The site on this helix-turn-helix domain-containing protein from Streptomyces poses a mixed chemical problem. Hydrophobic side chains on its helices and strands lie among acidic and other polar groups, so a binder has to cover the greasy surface without leaving the polar groups buried and unpaired. The binder here is a nanobody (VHH), with residues numbered sequentially rather than by an antibody scheme. All structures are models, and every effect on binding is a prediction drawn from them, not a measurement.

Target sequence: MSIRLRTDAFRELAQTHGHLTMQQQATAAGLGIGTISRLRSGEPAGQRAVAALLTVYGVEFDDLFQVTATVPAPRKPVAV

Starting nanobody: DVQLQASGGGSVQAGGSLRLSCVASQNISSFVVLGWYRQVPGSQRERVALILESITIYAGSVEGRFTISRDNAKNSIYLQMNNLKPEDSAVYYCRARDLRVYWGQGTQVTVSS

A model of the two together, with the target as the first chain:
């Protein structure tokens, strides 16, 4: 099982907090911009990323993350 | 099918301590996230503490006073609550998350000044 970001919820929270670019999102969370990019593309979230984003946005786990069955999948392009 | 039973609530004076326990009917190592939530009547349940595999997350209002822990051998999670305050009074719920969400029945914590 994997933790994955709810991308629509994240986009709305980031907009409300003025984090409009991936760089702003990464800086606010203390994460790398590549980490933000991978999370937004649906890759599994690590524990540090989960803790950082919940702390930054002050929301409940299920507001920002979902749990999915772990499946092998090719990398997806980042949505523009 | 997963059952969670929370216990350890009670009444205590401000500054006191309580330890909550939550026992699961199955191996807790199978859950992705475990945690404690609390609810005051008329409000939404709020996150108190979460524990993932190795990292813990606390609400700002309880950080430094509360400690979440787990014992996989006993299929249990705990919430050690120190320096309790009247605003900590609530029904406390344990929660387990895999593909589904499982809630325990609440245990009342009452802190009097």
């Amino acid at each position: 099982m994997s933790i994955r970001l709810r991308t629509d919820a994240f986009r709305e929270l980031a907009q409300t907090h003025g984090h409009l670019t991936m760089q702003q999102q990464a800086t606010a969370a203390g994460l790398g911009i590549g980490t933000i990019s991978r999370l937004r593309s649906g890759e599994p979230a690590g524990q540090r990323a989960v803790a950082a984003l919940l702390t930054v946005y002050g929301v409940e786990f299920d507001d920002l993350f979902q749990v999915t069955a772990t499946v092998p999948a090719p990398r997806k392009p980042v949505a523009v | 099918d997963v059952q969670l039973q929370a216990s350890g609530g009670g009444s205590v004076q401000a500054g006191g301590s309580l330890r909550l326990s939550c026992v699961a009917s199955q191996n807790i190592s199978s859950f992705v996230v475990l945690g404690w939530y609390r609810q005051v009547p008329g409000s939404q349940r709020e996150r108190v503490a979460l524990i993932l595999e190795s990292i813990t997350i606390y609400a700002g209002s309880v950080e430094g006073r509360f400690t979440i822990s787990r014992d996989n051998a006993k299929n249990s999670i705990y919430l050690q609550m120190n320096n309790l305050k009247p605003e900590d009074s609530a029904v406390y719920y344990c929660r387990a998350r895999d593909l589904r969400v499982y809630w325990g029945q609440g245990t009342q914590v009452t802190v009097s000044s």

In the starting model, the nanobody's CDR2 lies against target helix residues Gln47, Arg48, Val50 and Ala51. CDR1 and CDR3 cover target Met1, Ile3, Phe61, Val67 and Thr68. Binder Arg95 and Arg97 form salt bridges with target Asp62, while framework Arg47 pairs with target Glu60. Every swap below is in the nanobody, and each variant is built on and compared with the best design so far, initially this one.

With I55T/D98W, in CDR2 and CDR3, predicted affinity is lower. Thr55 keeps the backbone hydrogen bond to target Gln47 and adds another, but gives up isoleucine's packing against target Arg48. Trp98 rests on target Met1 just as aspartate did. Elsewhere, binder Ile57 gains target Leu54 and binder Leu99 loses target Val67. The lost packing may outweigh the gains, though neither swap is tested alone.

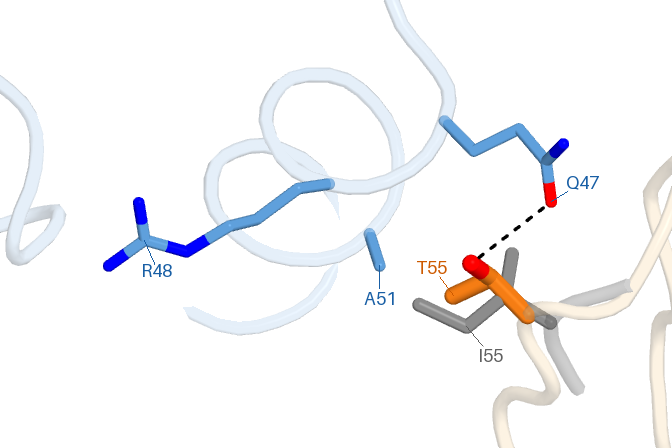
I55T near target Gln47, Arg48 and Ala51, with the old side chain gray, the new one orange and target residues blue. In every panel, a dashed line is a polar contact in that particular model; a bond that most other predictions lack is treated as absent in the text.

E53L/R95L/R97T gives much lower predicted affinity. Glu53 in CDR2 only grazed target Gln47, but the CDR3 arginines both paired with target Asp62, and neither leucine nor threonine can supply that charge. Leaving the acid without a partner is a plausible cause, but the model finds no reliable binding pose to check this against.

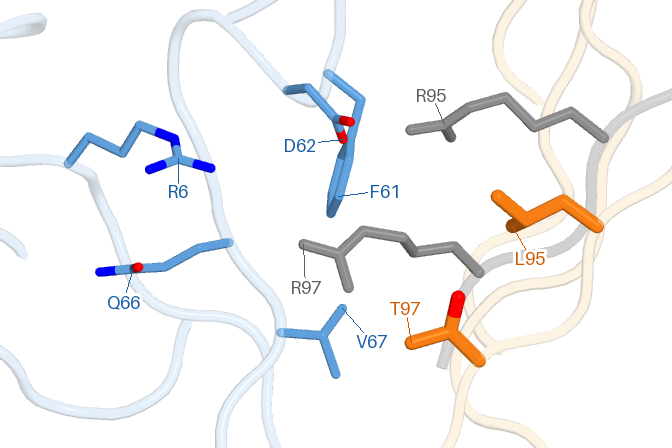
R97T and R95L beside target Arg6, Phe61, Asp62 and Val67.

Predicted affinity falls sharply for L50I/L52P/I55L, all in CDR2. Leu52 lay against target Gln47 and Val50, Ile55 against target Gln47 and Arg48, and Leu50 made little contact. The variant cannot be placed with confidence. Proline restricts the backbone and removes its amide hydrogen, so it may distort the loop.

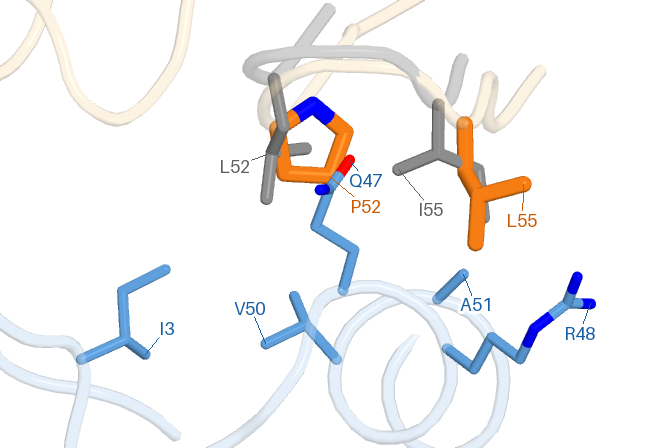
I55L and L52P near target Gln47, Arg48, Val50 and Ala51.

S30D/I57M/R97L leaves predicted affinity about the same. Position 30 in CDR1 skims target Met1 either way. In CDR2, the longer Met57 keeps target Ala51 and also reaches target Leu54. Leu97 gives up the salt bridge to target Asp62, escapes the like charge of target Arg6, and adds target Phe61 to its contact with Val67. These gains and losses may cancel, and the variant is not kept.

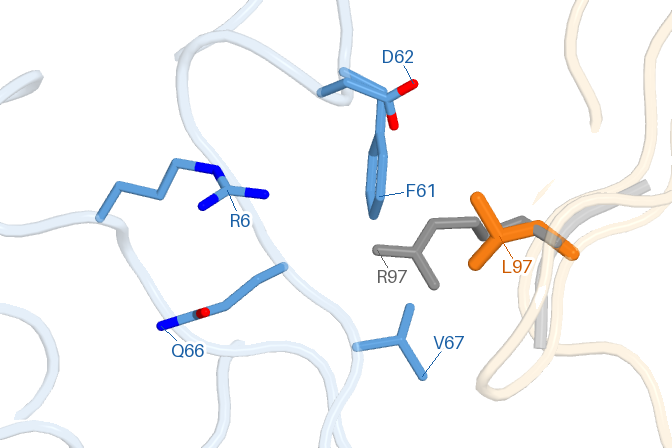
R97L among target Arg6, Phe61, Asp62 and Val67.

For the CDR3 pair R97K/L99T, predicted affinity is lower. Lysine preserves the charge that faced target Asp62, but threonine is smaller and more polar than Leu99, which covered target Met1, Val67 and Thr68. Losing that hydrophobic cover could be the cost, although the pose is too uncertain to show new contacts.

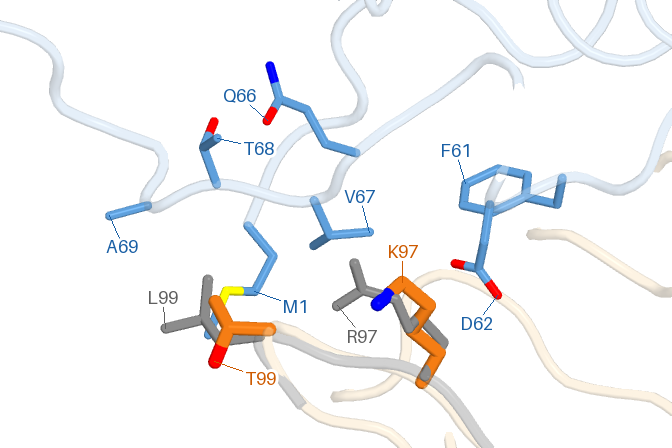
R97K and L99T near target Met1, Asp62, Val67 and Thr68.

S54N/I55S/I57F, in CDR2, lowers predicted affinity. Ser54 hydrogen-bonded to target Gln47, Ile55 lay on target Gln47 and Arg48, and Ile57 on target Ala51. The swaps lengthen a polar side chain, strip away hydrophobic surface and add a rigid ring. With no dependable model of the complex, their effects cannot be separated.

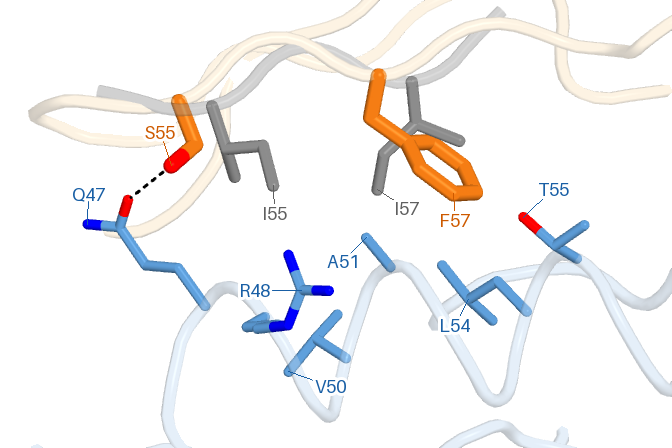
I55S and I57F along target Gln47, Arg48, Ala51 and Leu54.

E53G/I57A/R95L comes out with lower predicted affinity. Gly53 still brushes target Gln47 and Ala57 still meets target Ala51, but Leu95 loses the salt bridge to target Asp62 and finds no lasting contact. Binder Ile55 also loses its backbone hydrogen bond to target Gln47, perhaps because glycine loosens CDR2. New packing of binder Arg47 on target Leu54 and binder Arg97 on target Phe61 apparently does not compensate.

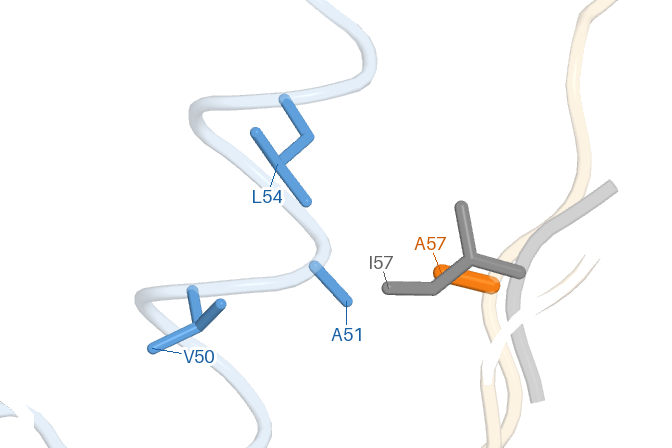
I57A facing target Val50, Ala51 and Leu54.

L52Y alone makes predicted affinity much lower. The leucine sat against target Gln47 and Val50, and with tyrosine no convincing pose emerges. The likely reading is that this CDR2 position has too little room for a ring and its hydroxyl.

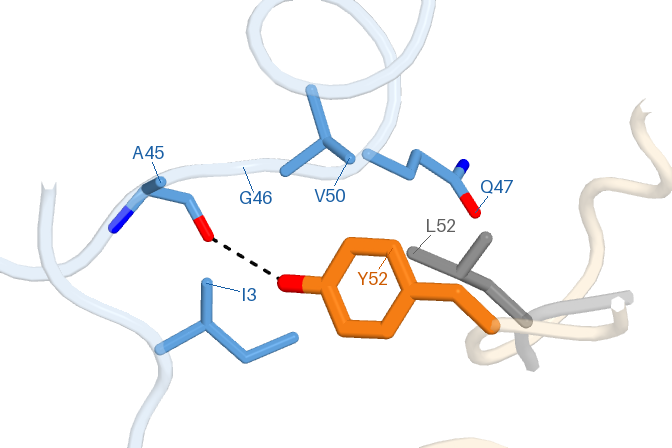
L52Y near target Ile3, Gln47 and Val50.

Predicted affinity is far lower with L50V/E53H/I57W in CDR2. Leu50 and Glu53 made only glancing contacts, while Ile57 rested on target Ala51. Tryptophan may be too bulky against that helix, but the binder's placement is unresolved and the other swaps could contribute.

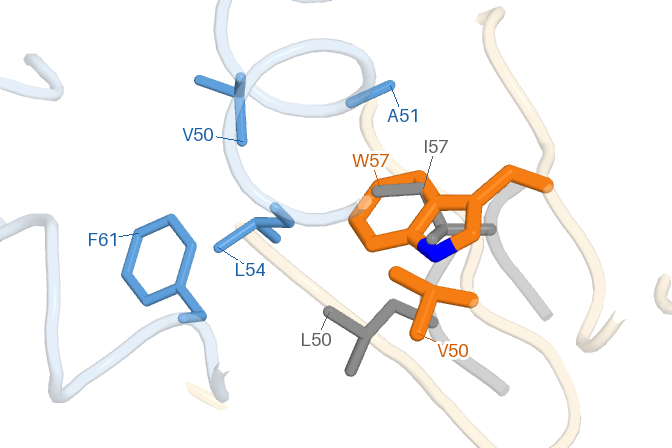
I57W and L50V near target Val50, Ala51, Leu54 and Phe61.

L50I/R95N has essentially no effect on predicted affinity and is set aside. Ile50 grazes target Leu54 but no longer Phe61. Asn95 loses the salt bridge to target Asp62, while binder Arg97 settles on target Phe61 and away from target Arg6. The bridge from position 95 therefore seems dispensable, at least while Arg97 is there to serve the acid.

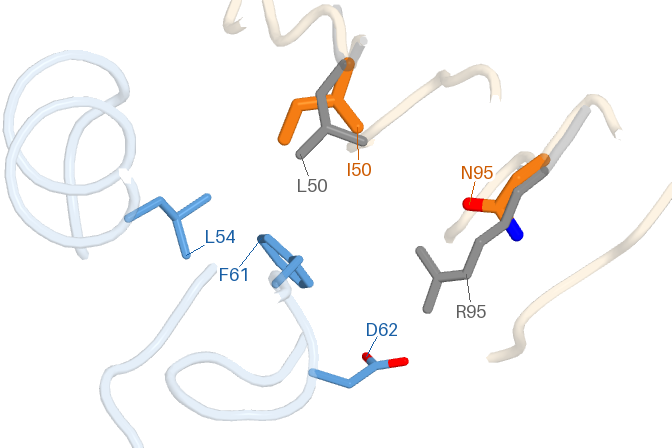
L50I and R95N near target Leu54, Phe61 and Asp62.

With I57M/R97W, predicted affinity is higher. Met57 again spans target Ala51 and Leu54. Trp97 gives up arginine's salt bridge and its contact with target Val67, but lies on target Phe61, hydrogen-bonds to target Asp62 and puts no positive charge near target Arg6. An indole offers both a hydrophobic face and a hydrogen-bond donor, which may explain why this variant outdoes the one with Met57, Leu97 and Asp30. It becomes the best design so far.

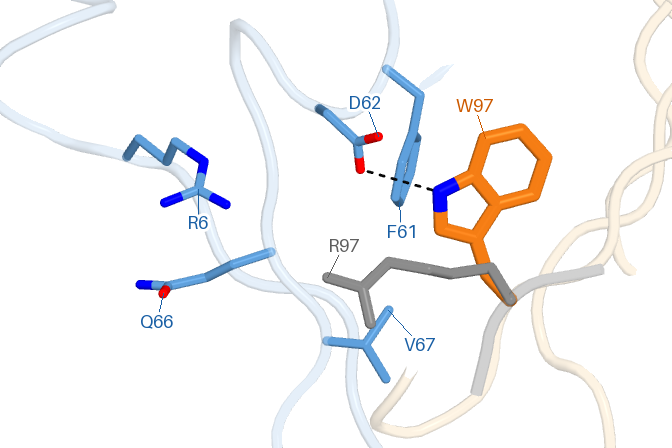
R97W among target Arg6, Phe61, Asp62 and Val67.

V101S, in CDR3, raises predicted affinity. Valine only skirted target Asp62 and serine makes no consistent contact, so the contacts do not explain the gain. A small polar residue may simply suit this edge of the interface. Ser101 is carried forward with Met57 and Trp97.

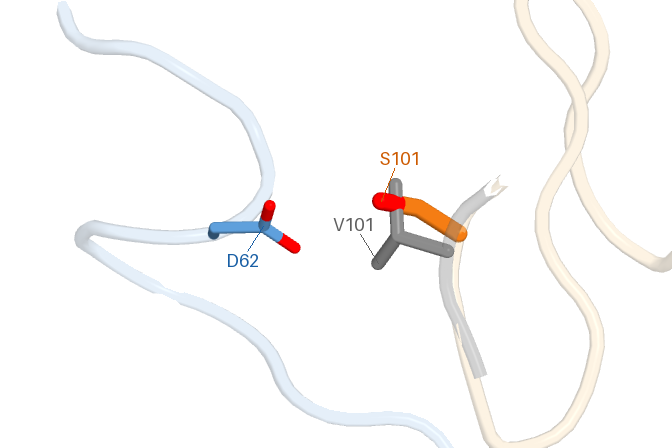
V101S near target Asp62.

L52S/S54D/D98E brings a large drop in predicted affinity. Serine removes most of the side chain that lay on target Gln47 and Val50, and aspartate replaces the Ser54 hydroxyl beside target Gln47 with a charge. Glu98 lengthens the acid that met target Met1. The model gives no trustworthy pose, though the CDR2 swaps look the more disruptive chemically.

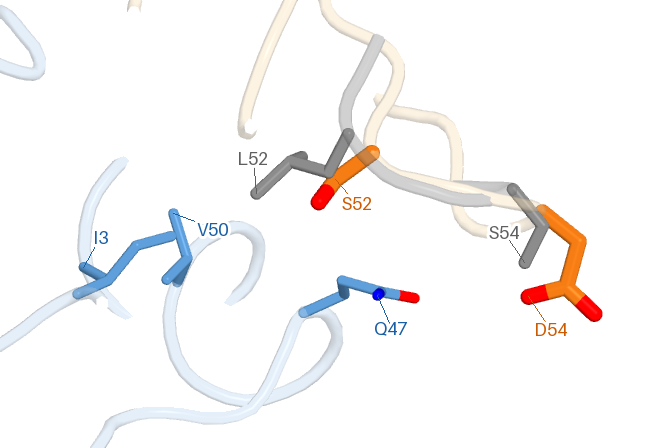
L52S and S54D near target Ile3, Gln47 and Val50.

For L52T alone, predicted affinity is much lower. Threonine still touches target Gln47 but no longer reaches Val50. Hydrogen bonds from binder Tyr37 to target Glu60 and from binder Ile55 to target Gln47 disappear, as does binder Leu99's contact with target Val67. Although binder Val33 gains target Ile3 and Trp97 gains target Val67, such widespread change suggests that Leu52 helps seat the whole nanobody.

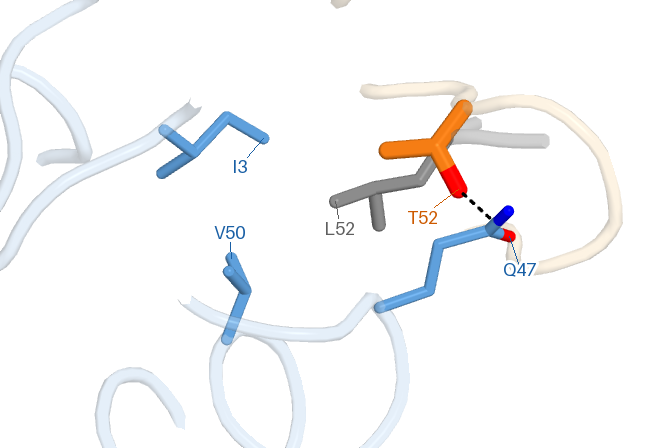
L52T near target Ile3, Gln47 and Val50.

S54T leaves predicted affinity roughly unchanged. Threonine retains the hydroxyl and reproduces serine's backbone and side-chain hydrogen bonding to target Gln47, while its extra methyl finds no new contact. The best design so far keeps serine.

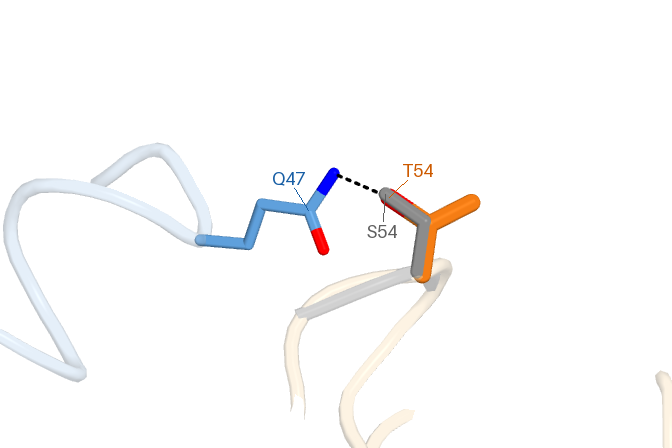
S54T beside target Gln47.

Predicted affinity is higher for S54T/I55V/T56A in CDR2. Thr54 bonds to target Gln47 as before. Val55 keeps its backbone hydrogen bond and packing there but lets go of target Arg48, and position 56 has no stable contact as either residue. Since S54T alone is neutral, the gain presumably involves I55V, T56A or the combination, though no new contact at these positions accounts for it. All three swaps are kept.

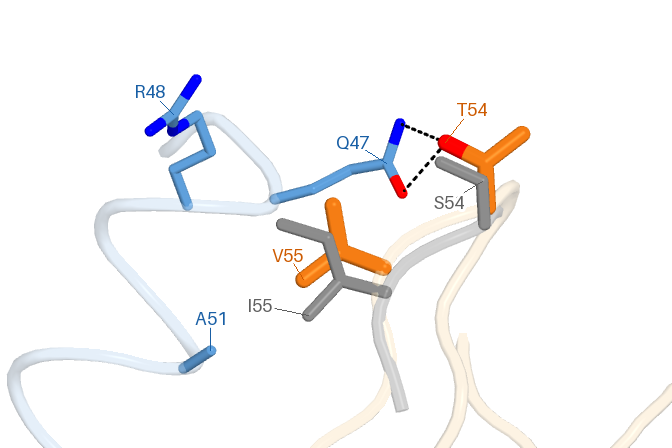
I55V and S54T near target Gln47, Arg48 and Ala51.

V33L/L52I/S101G, with a swap in each CDR, gives far lower predicted affinity. Leu33 still meets target Phe61, Ile52 still meets target Gln47 and Val50, and Gly101 drops a marginal contact with target Asp62. Binder Val32 gains target Met1 and binder Arg47 gains a salt bridge to target Glu60, but binder Glu53 loses the backbone hydrogen bond it now makes to target Gln47. Isoleucine's different branching may shift CDR2, though the contacts scarcely explain so large a loss.

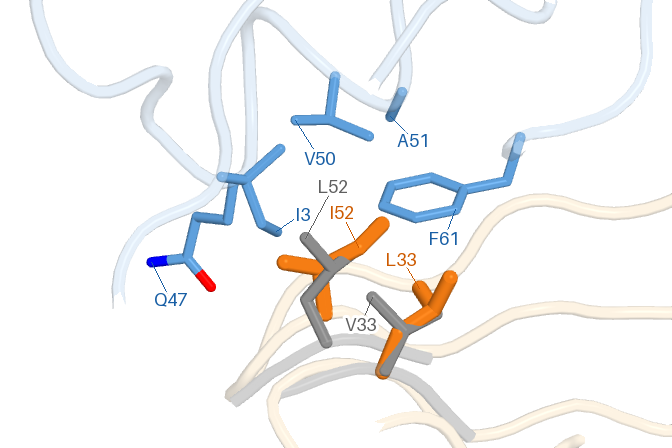
L52I and V33L near target Gln47, Val50 and Phe61.

With L50F/E53P in CDR2, predicted affinity is much lower. Phe50 presses on target Leu54 and Phe61, which leucine only brushed. Pro53 touches target Gln47 but loses the backbone hydrogen bond, consistent with proline's lack of an amide hydrogen. Binder Val32 trades target Val67 for Met1, and binder Arg47 pairs with target Glu60. The added contacts may not offset a disturbed loop, or the ring itself may crowd the interface.

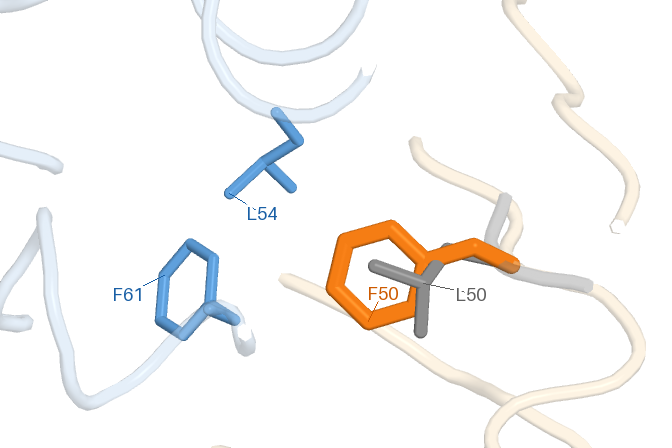
L50F facing target Leu54 and Phe61.

The best design overall carries S54T/I55V/T56A/I57M/R97W/V101S. Its predicted affinity is much higher than that of the starting nanobody, and its interface is modeled with confidence.

Final nanobody: DVQLQASGGGSVQAGGSLRLSCVASQNISSFVVLGWYRQVPGSQRERVALILETVAMYAGSVEGRFTISRDNAKNSIYLQMNNLKPEDSAVYYCRAWDLRSYWGQGTQVTVSS

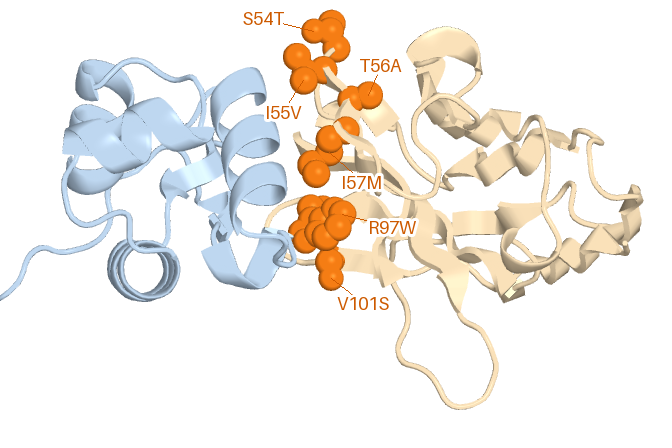
The final complex, with the target pale blue, the binder pale orange and side chains that differ from the start as orange spheres.

Against this target, the predictions favor a CDR2 that fits closely around target Gln47 and Val50. Leucine at binder position 52 is the clearest preference: tyrosine and threonine each sharply lower predicted affinity alone, as do the combinations containing proline, serine or isoleucine there. The backbone of binder positions 53 to 55 hydrogen-bonds to target Gln47, with serine or threonine at 54 supplying a hydroxyl and a small branched hydrophobe such as valine at 55. Flexible methionine at binder 57 covers target Ala51 and Leu54.

Across the rest of the site, the models favor tryptophan at binder 97, which serves target Phe61 and Asp62 together without bringing like charge to target Arg6, and serine over valine at binder 101. Binder Val32, Val33 and Leu99 maintain hydrophobic cover over target Met1, Ile3, Phe61 and Val67, while binder Tyr37 and Arg95 partner target Glu60 and Asp62. On evidence from combined swaps only, the predictions argue against proline in CDR2, aromatic rings at binder 50 or 57, and leaving target Asp62 with no polar partner.